# Editing a minibinder against a DUF3795 protein

The target is a DUF3795 domain-containing protein from Bacillota, possibly a single domain of it.

Target sequence: MESLGETLFSQNGQFRKVGSRVKPPDTIDVNMLAPCGLNCMLCYRHLGKKPCPGCRARQSEPDDYQRKCVMRACVMERGLFSCADCVDRPCKRVKAFGKRYRDGYGVDLFGDAARVREIGAEALLREQITAHTCDSCGHLINLHDGICSGCGKQHPIGKGRTRV

Its site combines helical residues (Val30, Asn31, Met76 to Arg78, Asp85, Val116 to Ile119, Ala121, Glu122) with loop residues (Gly79 to Phe81, Val87, Gly120). The binder is a helical protein of 86 residues.

Starting design: GKKEMEKELKEFKERRAEFLAMANAKPSYREEALQLRKKAIIELLRKVLGDKGKDLIKQALEAKDIREIVKVMRKAIKRVKEAIAQ

Backbone model:
Amino acid sequence: MESLGETLFSQNGQFRKVGSRVKPPDTIDVNMLAPCGLNCMLCYRHLGKKPCPGCRARQSEPDDYQRKCVMRACVMERGLFSCADCVDRPCKRVKAFGKRYRDGYGVDLFGDAARVREIGAEALLREQITAHTCDSCGHLINLHDGICSGCGKQHPIGKGRTRV
Amino acid sequence: GKKEMEKELKEFKERRAEFLAMANAKPSYREEALQLRKKAIIELLRKVLGDKGKDLIKQALEAKDIREIVKVMRKAIKRVKEAIAQ
């Protein structure tokens, strides 16, 4: 992530208080595939006012949200890259998280995990970034509410997939 | 000493994170990443535990797949942490 825009906003409090403009990266950092299987490049916290550097970032102290994430802690303790690599998968926690993201945001974490095994995280993350690039201004659309981080346009993504 | 063991464990975890990312980046990287993980855990065991890590070094050398090396890695880290705590 080379440069972040200065402007973005959210109306529901799940997003950063002051926006930033984030464009698709030229190269994929596979460490932006979170321990839970989400694409951190598309997370509302990454696209927010104080951009989260990703759930695997080691250079700053993890914030309270990252510290409280049981999935991140489990993956780190087990020495895995993600829950998809766990021999005990899918556990109850992963099943519940997967259902919540499918029902709430239309994200198929199990399908994504299968895609990583098939083509690798570099290719999967690139596919997702392409699918989350705003056709109006070229900035990234967050996966939760479907709002472009650059221009604020609503896309039929995440919560927005049921909107007109 | 204790500080040196902590340094070695920290550096090992950083290298482990790199090899895990490599293995997940492209399917063609998986075997090389596995071998690099084996070498890293053996190096950690030799530097920190010496003779006290000999059984785990043997287990790492004999590991045939990811499941086996993950078990050895968990045991190795636990034993290194115990040594640091003393």

All structures and binding outcomes here are computed estimates, and none has been measured. Each variant edits the current lead, the best design so far, and is compared with it.

## Variant 1

What do L20F and A21E do in the binder's first helix?

Prediction: The variant ranks worse. Phe20 keeps the leucine's contacts with target Leu80 and Phe81 and adds Gly79 and Asp85. Glu21 packs on target Val30 and hydrogen-bonds to Asn31, both of which alanine only grazes. The added contacts do not explain the loss.

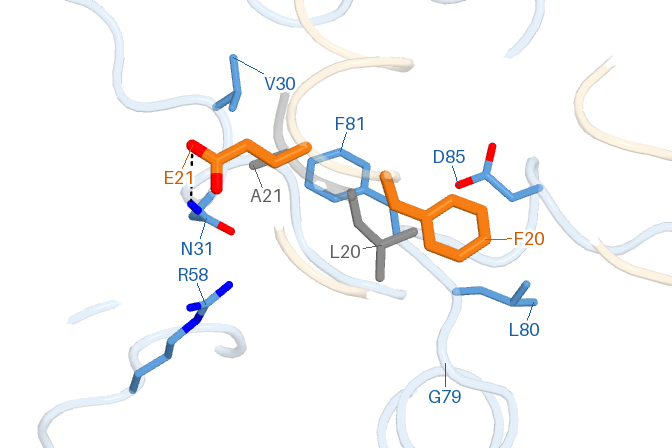
L20F and A21E near target Val30, Asn31, Leu80 and Phe81, with old side chains gray, new ones orange and target residues blue. The close-ups each come from a single predicted structure, whose polar contacts are dashed; the text follows the consensus of the predictions, so the two can differ.

## Variant 2

How do N24H and A25P, ending helix 1, fare with R74Y in helix 4?

Prediction: A large loss, with no reliable placement on the target. In the lead, the backbones of binder Asn24 and Ala25 hydrogen-bond to target Ala121, and Ala25 also bonds to Glu122. Proline lacks an amide hydrogen and may disrupt this pairing.

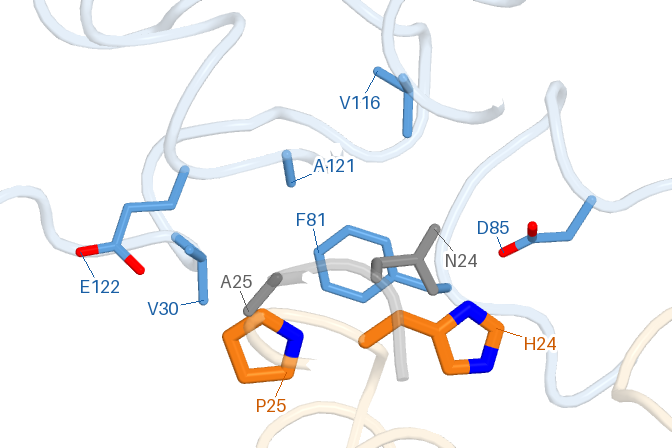
N24H and A25P near target Val30, Phe81, Ala121 and Glu122.

## Variant 3

What follows from L20I, N24W and A25R in helix 1?

Prediction: This ranks far worse, and its binding position is uncertain. Binder Asn24 and Ala25 normally rest against target Phe81 and Val30. Where the backbones approach so closely, tryptophan and arginine may be too bulky.

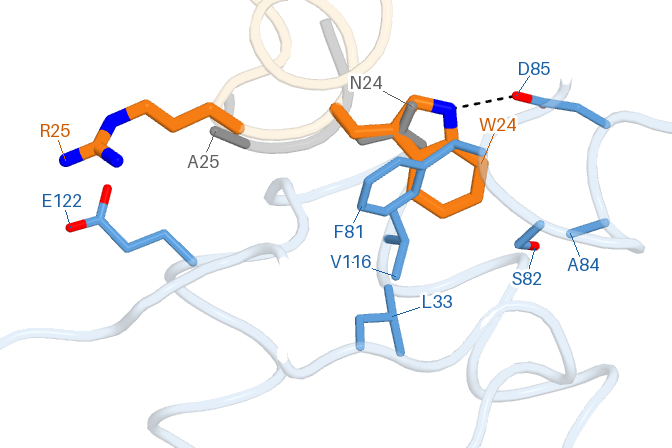
N24W and A25R near target Phe81, Asp85, Val116 and Glu122.

## Variant 4

What about E43K in helix 2 with M73Q in helix 4?

Prediction: The pair ranks better and becomes the current lead. Neither position touches the target steadily, before or after, so the effect is probably indirect. Binder Leu20 trades target Phe81 for Asp85, while binder Ala21 gains packing on Phe81 and Asn24 on Val116.

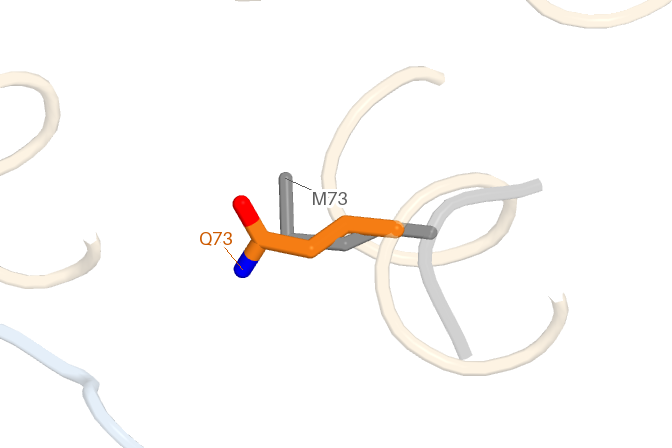
M73Q, with the old binder laid onto the new pose and no target residue close enough to draw.

## Variant 5

How does the binder respond to L20R, P27L, R30E and R67F?

Prediction: It ranks far worse, with no dependable pose. All four edits replace contact residues. Binder Pro27 packs on target Ile119 and Gly120, and binder Arg30 hydrogen-bonds to the backbone of target Val116 and Arg117. Glutamate cannot donate those bonds, one plausible cause among several.

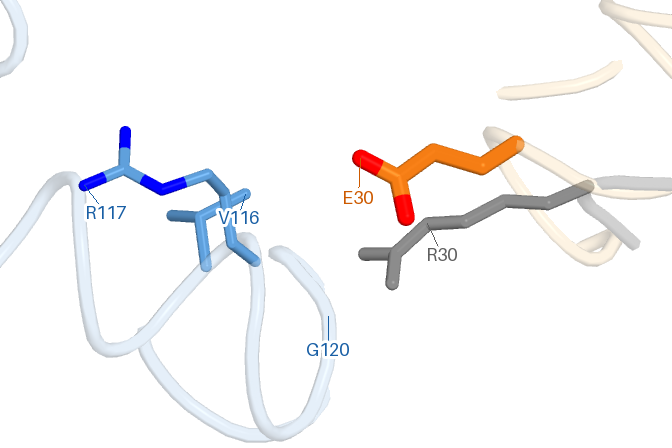
R30E near target Val116, Arg117 and Gly120, with the variant laid onto the earlier pose.

## Variant 6

What happens with R16Q and M22P in helix 1?

Prediction: The predicted loss is large, and the docking is uncertain. In the lead, binder Arg16 bonds to the backbone of target Glu77 and packs on Gly79. Binder Met22 makes no steady contact, but a proline there could distort the helix that carries much of the interface.

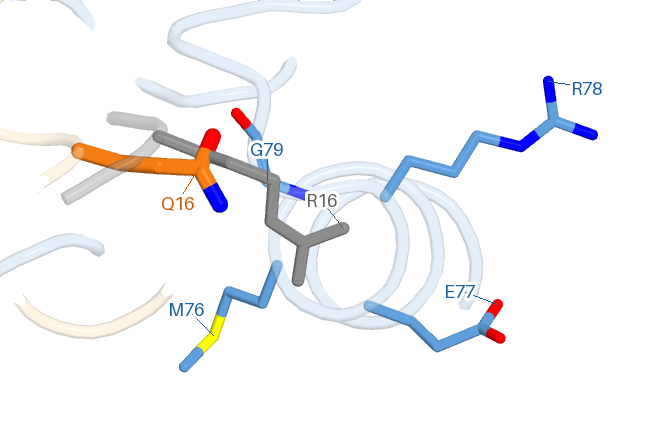
R16Q near target Glu77, Arg78 and Gly79, with the variant laid onto the earlier pose.

## Variant 7

Where does combining R16Q, R30Q, R67F and K71M lead?

Prediction: To a far worse rank and no trustworthy complex. In the lead, all three binder arginines bond to target backbone, Arg67 at Cys86 and Val87, while binder Lys71 packs on Val87. Removing four positive charges and these contacts together hides which matters most.

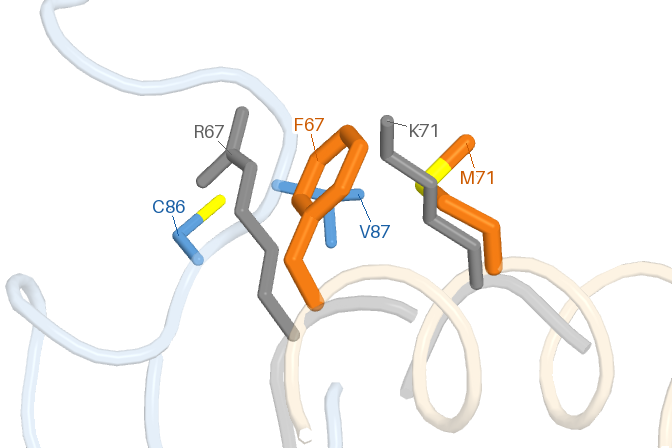
R67F and K71M near target Cys86 and Val87, with the variant laid onto the earlier pose.

## Variant 8

What do A17I and A21I change in helix 1?

Prediction: The rank is about level, and the lead stays. Ile17 only brushes the target. Ile21 extends alanine's contact with target Phe81 to Val30 and Asn31, but binder Asn24 loses its bond to target Asp85 and its packing on Val116. These shifts may cancel.

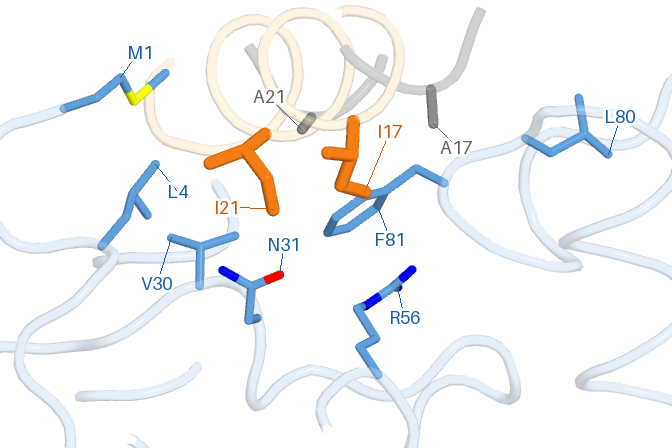
A17I and A21I near target Val30, Asn31, Arg56 and Phe81.

## Variant 9

How do N24Y and, at the start of helix 2, P27R compare with the lead?

Prediction: They rank far worse. Tyr24 retains the hydrogen bonds to target Asp85 and Ala121 and packs more widely. Arg27, however, gives up proline's seat on target Ile119 and Gly120, and binder Lys26 loses its salt bridge to target Glu122. The turn between the helices may fit less well.

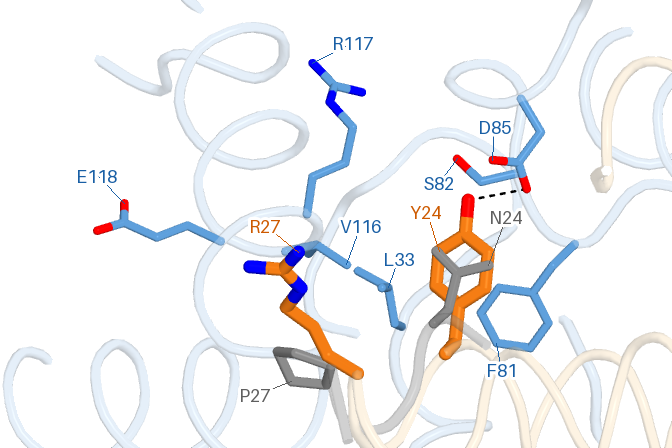
N24Y and P27R near target Phe81, Asp85, Arg117 and Glu118.

## Variant 10

What is the effect of N24L and R30V, on either side of that turn?

Prediction: A large loss. Leu24 still packs on target Phe81 and Val116 but cannot hydrogen-bond to Asp85. The short valine at binder position 30 loses all of arginine's contacts with target Val116 and Arg117. Hydrophobic side chains apparently cannot replace this pair of polar anchors.

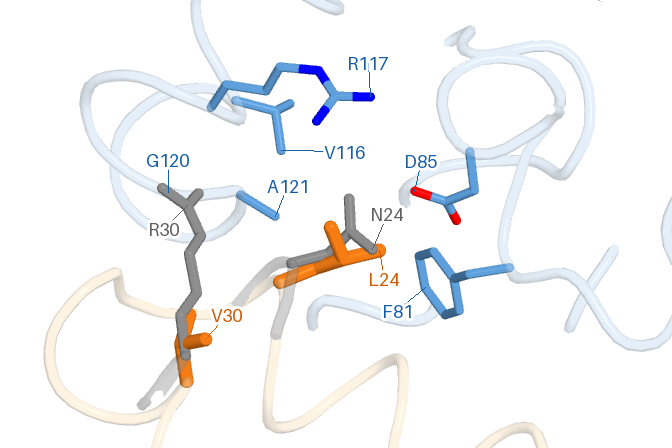
N24L and R30V near target Phe81, Asp85, Val116 and Arg117.

## Variant 11

How does the set A21L, N24M, K26H and K71E perform?

Prediction: It ranks far worse, without a credible pose. Methionine cannot reproduce binder Asn24's bond to target Asp85, and mostly neutral histidine is a poor substitute for Lys26 opposite target Glu122. Either could contribute, as could the other edits.

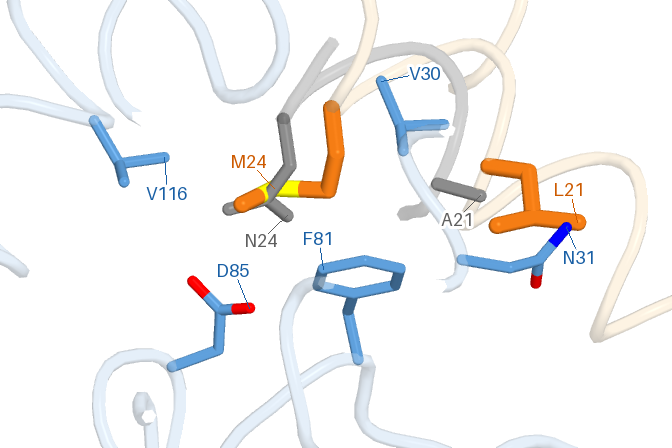
A21L and N24M near target Val30, Phe81, Asp85 and Val116.

## Variant 12

What comes of P27T with R67L?

Prediction: The predicted loss is large, leaving the placement in doubt. Threonine lacks the rigid ring that binder Pro27 sets against target Ile119. Leucine's side chain cannot make binder Arg67's bonds to target Cys86 and Val87. The two effects cannot be separated.

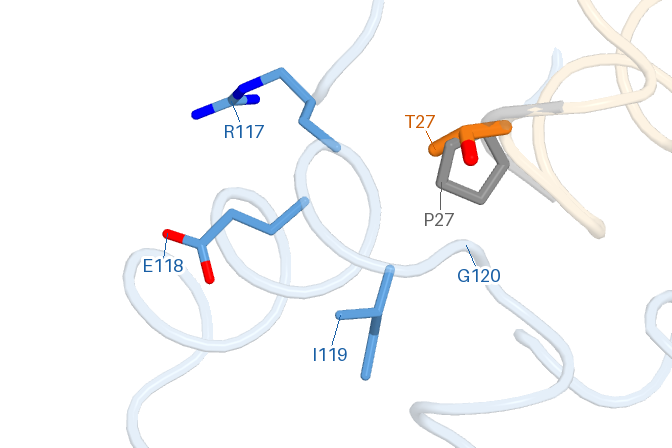
P27T near target Arg117, Glu118, Ile119 and Gly120.

## Variant 13

What do L36M and L44A in helix 2 do alongside R74H?

Prediction: They bring a gain and become the current lead. Binder positions 36 and 44 make no steady target contact. Binder Arg74 forms a salt bridge with target Asp88 but lies near the like-charged Arg78, whereas His74 packs on Val87. Binder Lys13 gains a salt bridge and a backbone bond to target Glu77, while binder Arg67, Val70 and Lys71 lose contacts with target Val87. Reduced repulsion may help, though no edit is isolated.

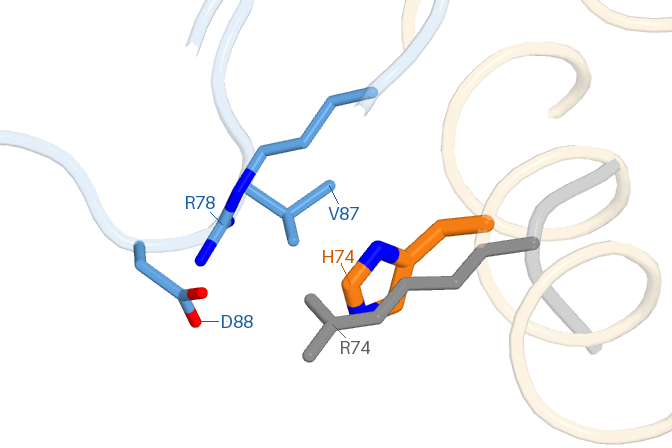
R74H near target Arg78, Val87 and Asp88.

## Variant 14

How do A25L and R67I fare?

Prediction: The variant ranks far worse and finds no reliable pose. Binder Arg67 has no steady contact in this lead, so suspicion falls on position 25. Leucine may crowd target Val30 and prevent backbone pairing with Ala121 and Glu122.

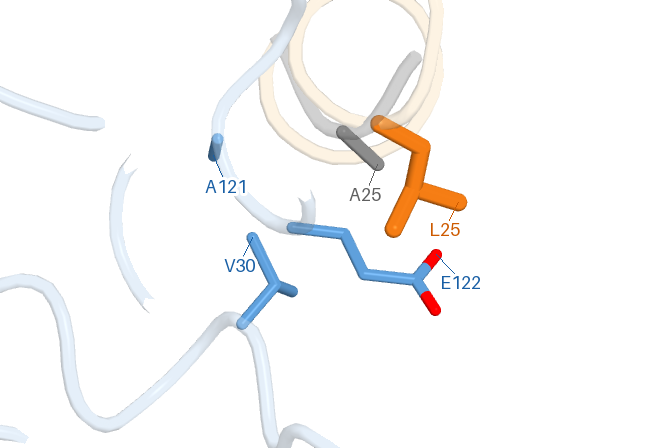
A25L near target Val30, Ala121 and Glu122.

## Variant 15

What results from A17L, A25F and K71P?

Prediction: A large loss, with the docking unresolved. Binder Ala17 now shares a backbone bond with target Gly79, so both replaced alanines sit close to the target and may have little room to grow. Proline could also bend helix 4.

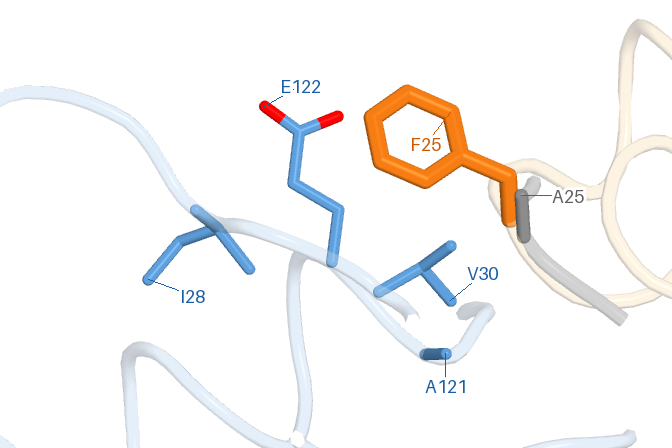
A25F near target Ile28, Val30, Ala121 and Glu122.

## Variant 16

What about E4Q, R16M and F19L in helix 1, with A76V in helix 4?

Prediction: This ranks better and becomes the current lead. Met16 drops arginine's bond to the backbone of target Arg78 and only grazes Gly79, so that arginine is dispensable here. The other edited positions make no steady contact. Binder Gln73 gains a bond to the backbone of target Arg78, and binder Val70 and Lys71 regain target Val87, suggesting that helix 4 settles more favorably.

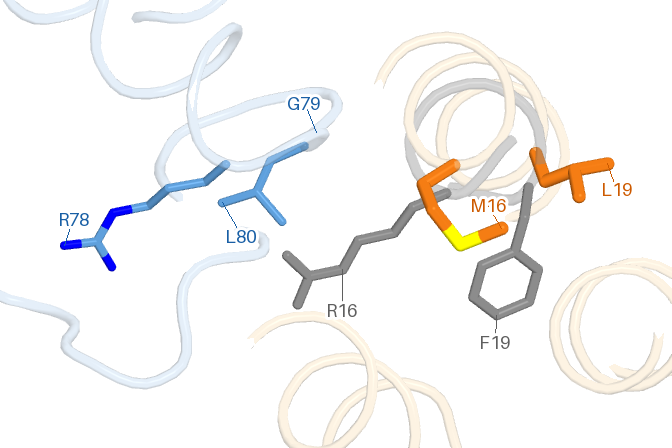
R16M and F19L near target Arg78, Gly79 and Leu80.

## The resulting design

Variant 16 is the best overall, with a confidently modelled interface, and ranks far better than the start. It carries E4Q, R16M, F19L, L36M, E43K, L44A, M73Q, R74H and A76V.

Final sequence: GKKQMEKELKEFKERMAELLAMANAKPSYREEALQMRKKAIIKALRKVLGDKGKDLIKQALEAKDIREIVKVQHKVIKRVKEAIAQ

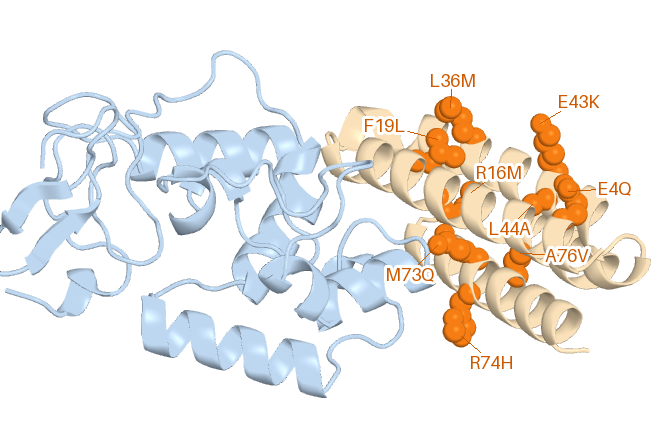
The final complex, with the target pale blue, the binder pale orange and side chains that differ from the start as orange spheres.

## What this target wants

The predictions favor preserving the binder's turn from helix 1 into helix 2. Position 24 suits a compact polar asparagine, reaching target Phe81, Val116 and Asp85. Position 25 suits a small alanine, whose backbone pairs with target Ala121 and Glu122. Binder Lys26 supplies a positive charge for target Glu122, Pro27 a rigid ring for Ile119, and Arg30 hydrogen-bond donors for the backbone of Val116 and Arg117.

Nearby, they favor binder Leu20 on target Leu80 and alanines at 17 and 21, although paired isoleucines are tolerated. Binder Lys13 and Lys81 complement target Glu77, binder Gln73 bonds to the backbone of target Arg78 and Gly79, and binder Ile77 packs on Arg78. Binder Val70 and Lys71 cover target Val87.

The predictions disfavor bulk at binder positions 24 and 25, replacing Pro27 or Arg30, and new prolines within helices. Hydrophobic replacements of Arg67 also appear only in losing variants. Because edits always come in groups, each preference is an inference. Extra contacts alone do not ensure a predicted gain, and every gain here leaves the turn's residues unchanged.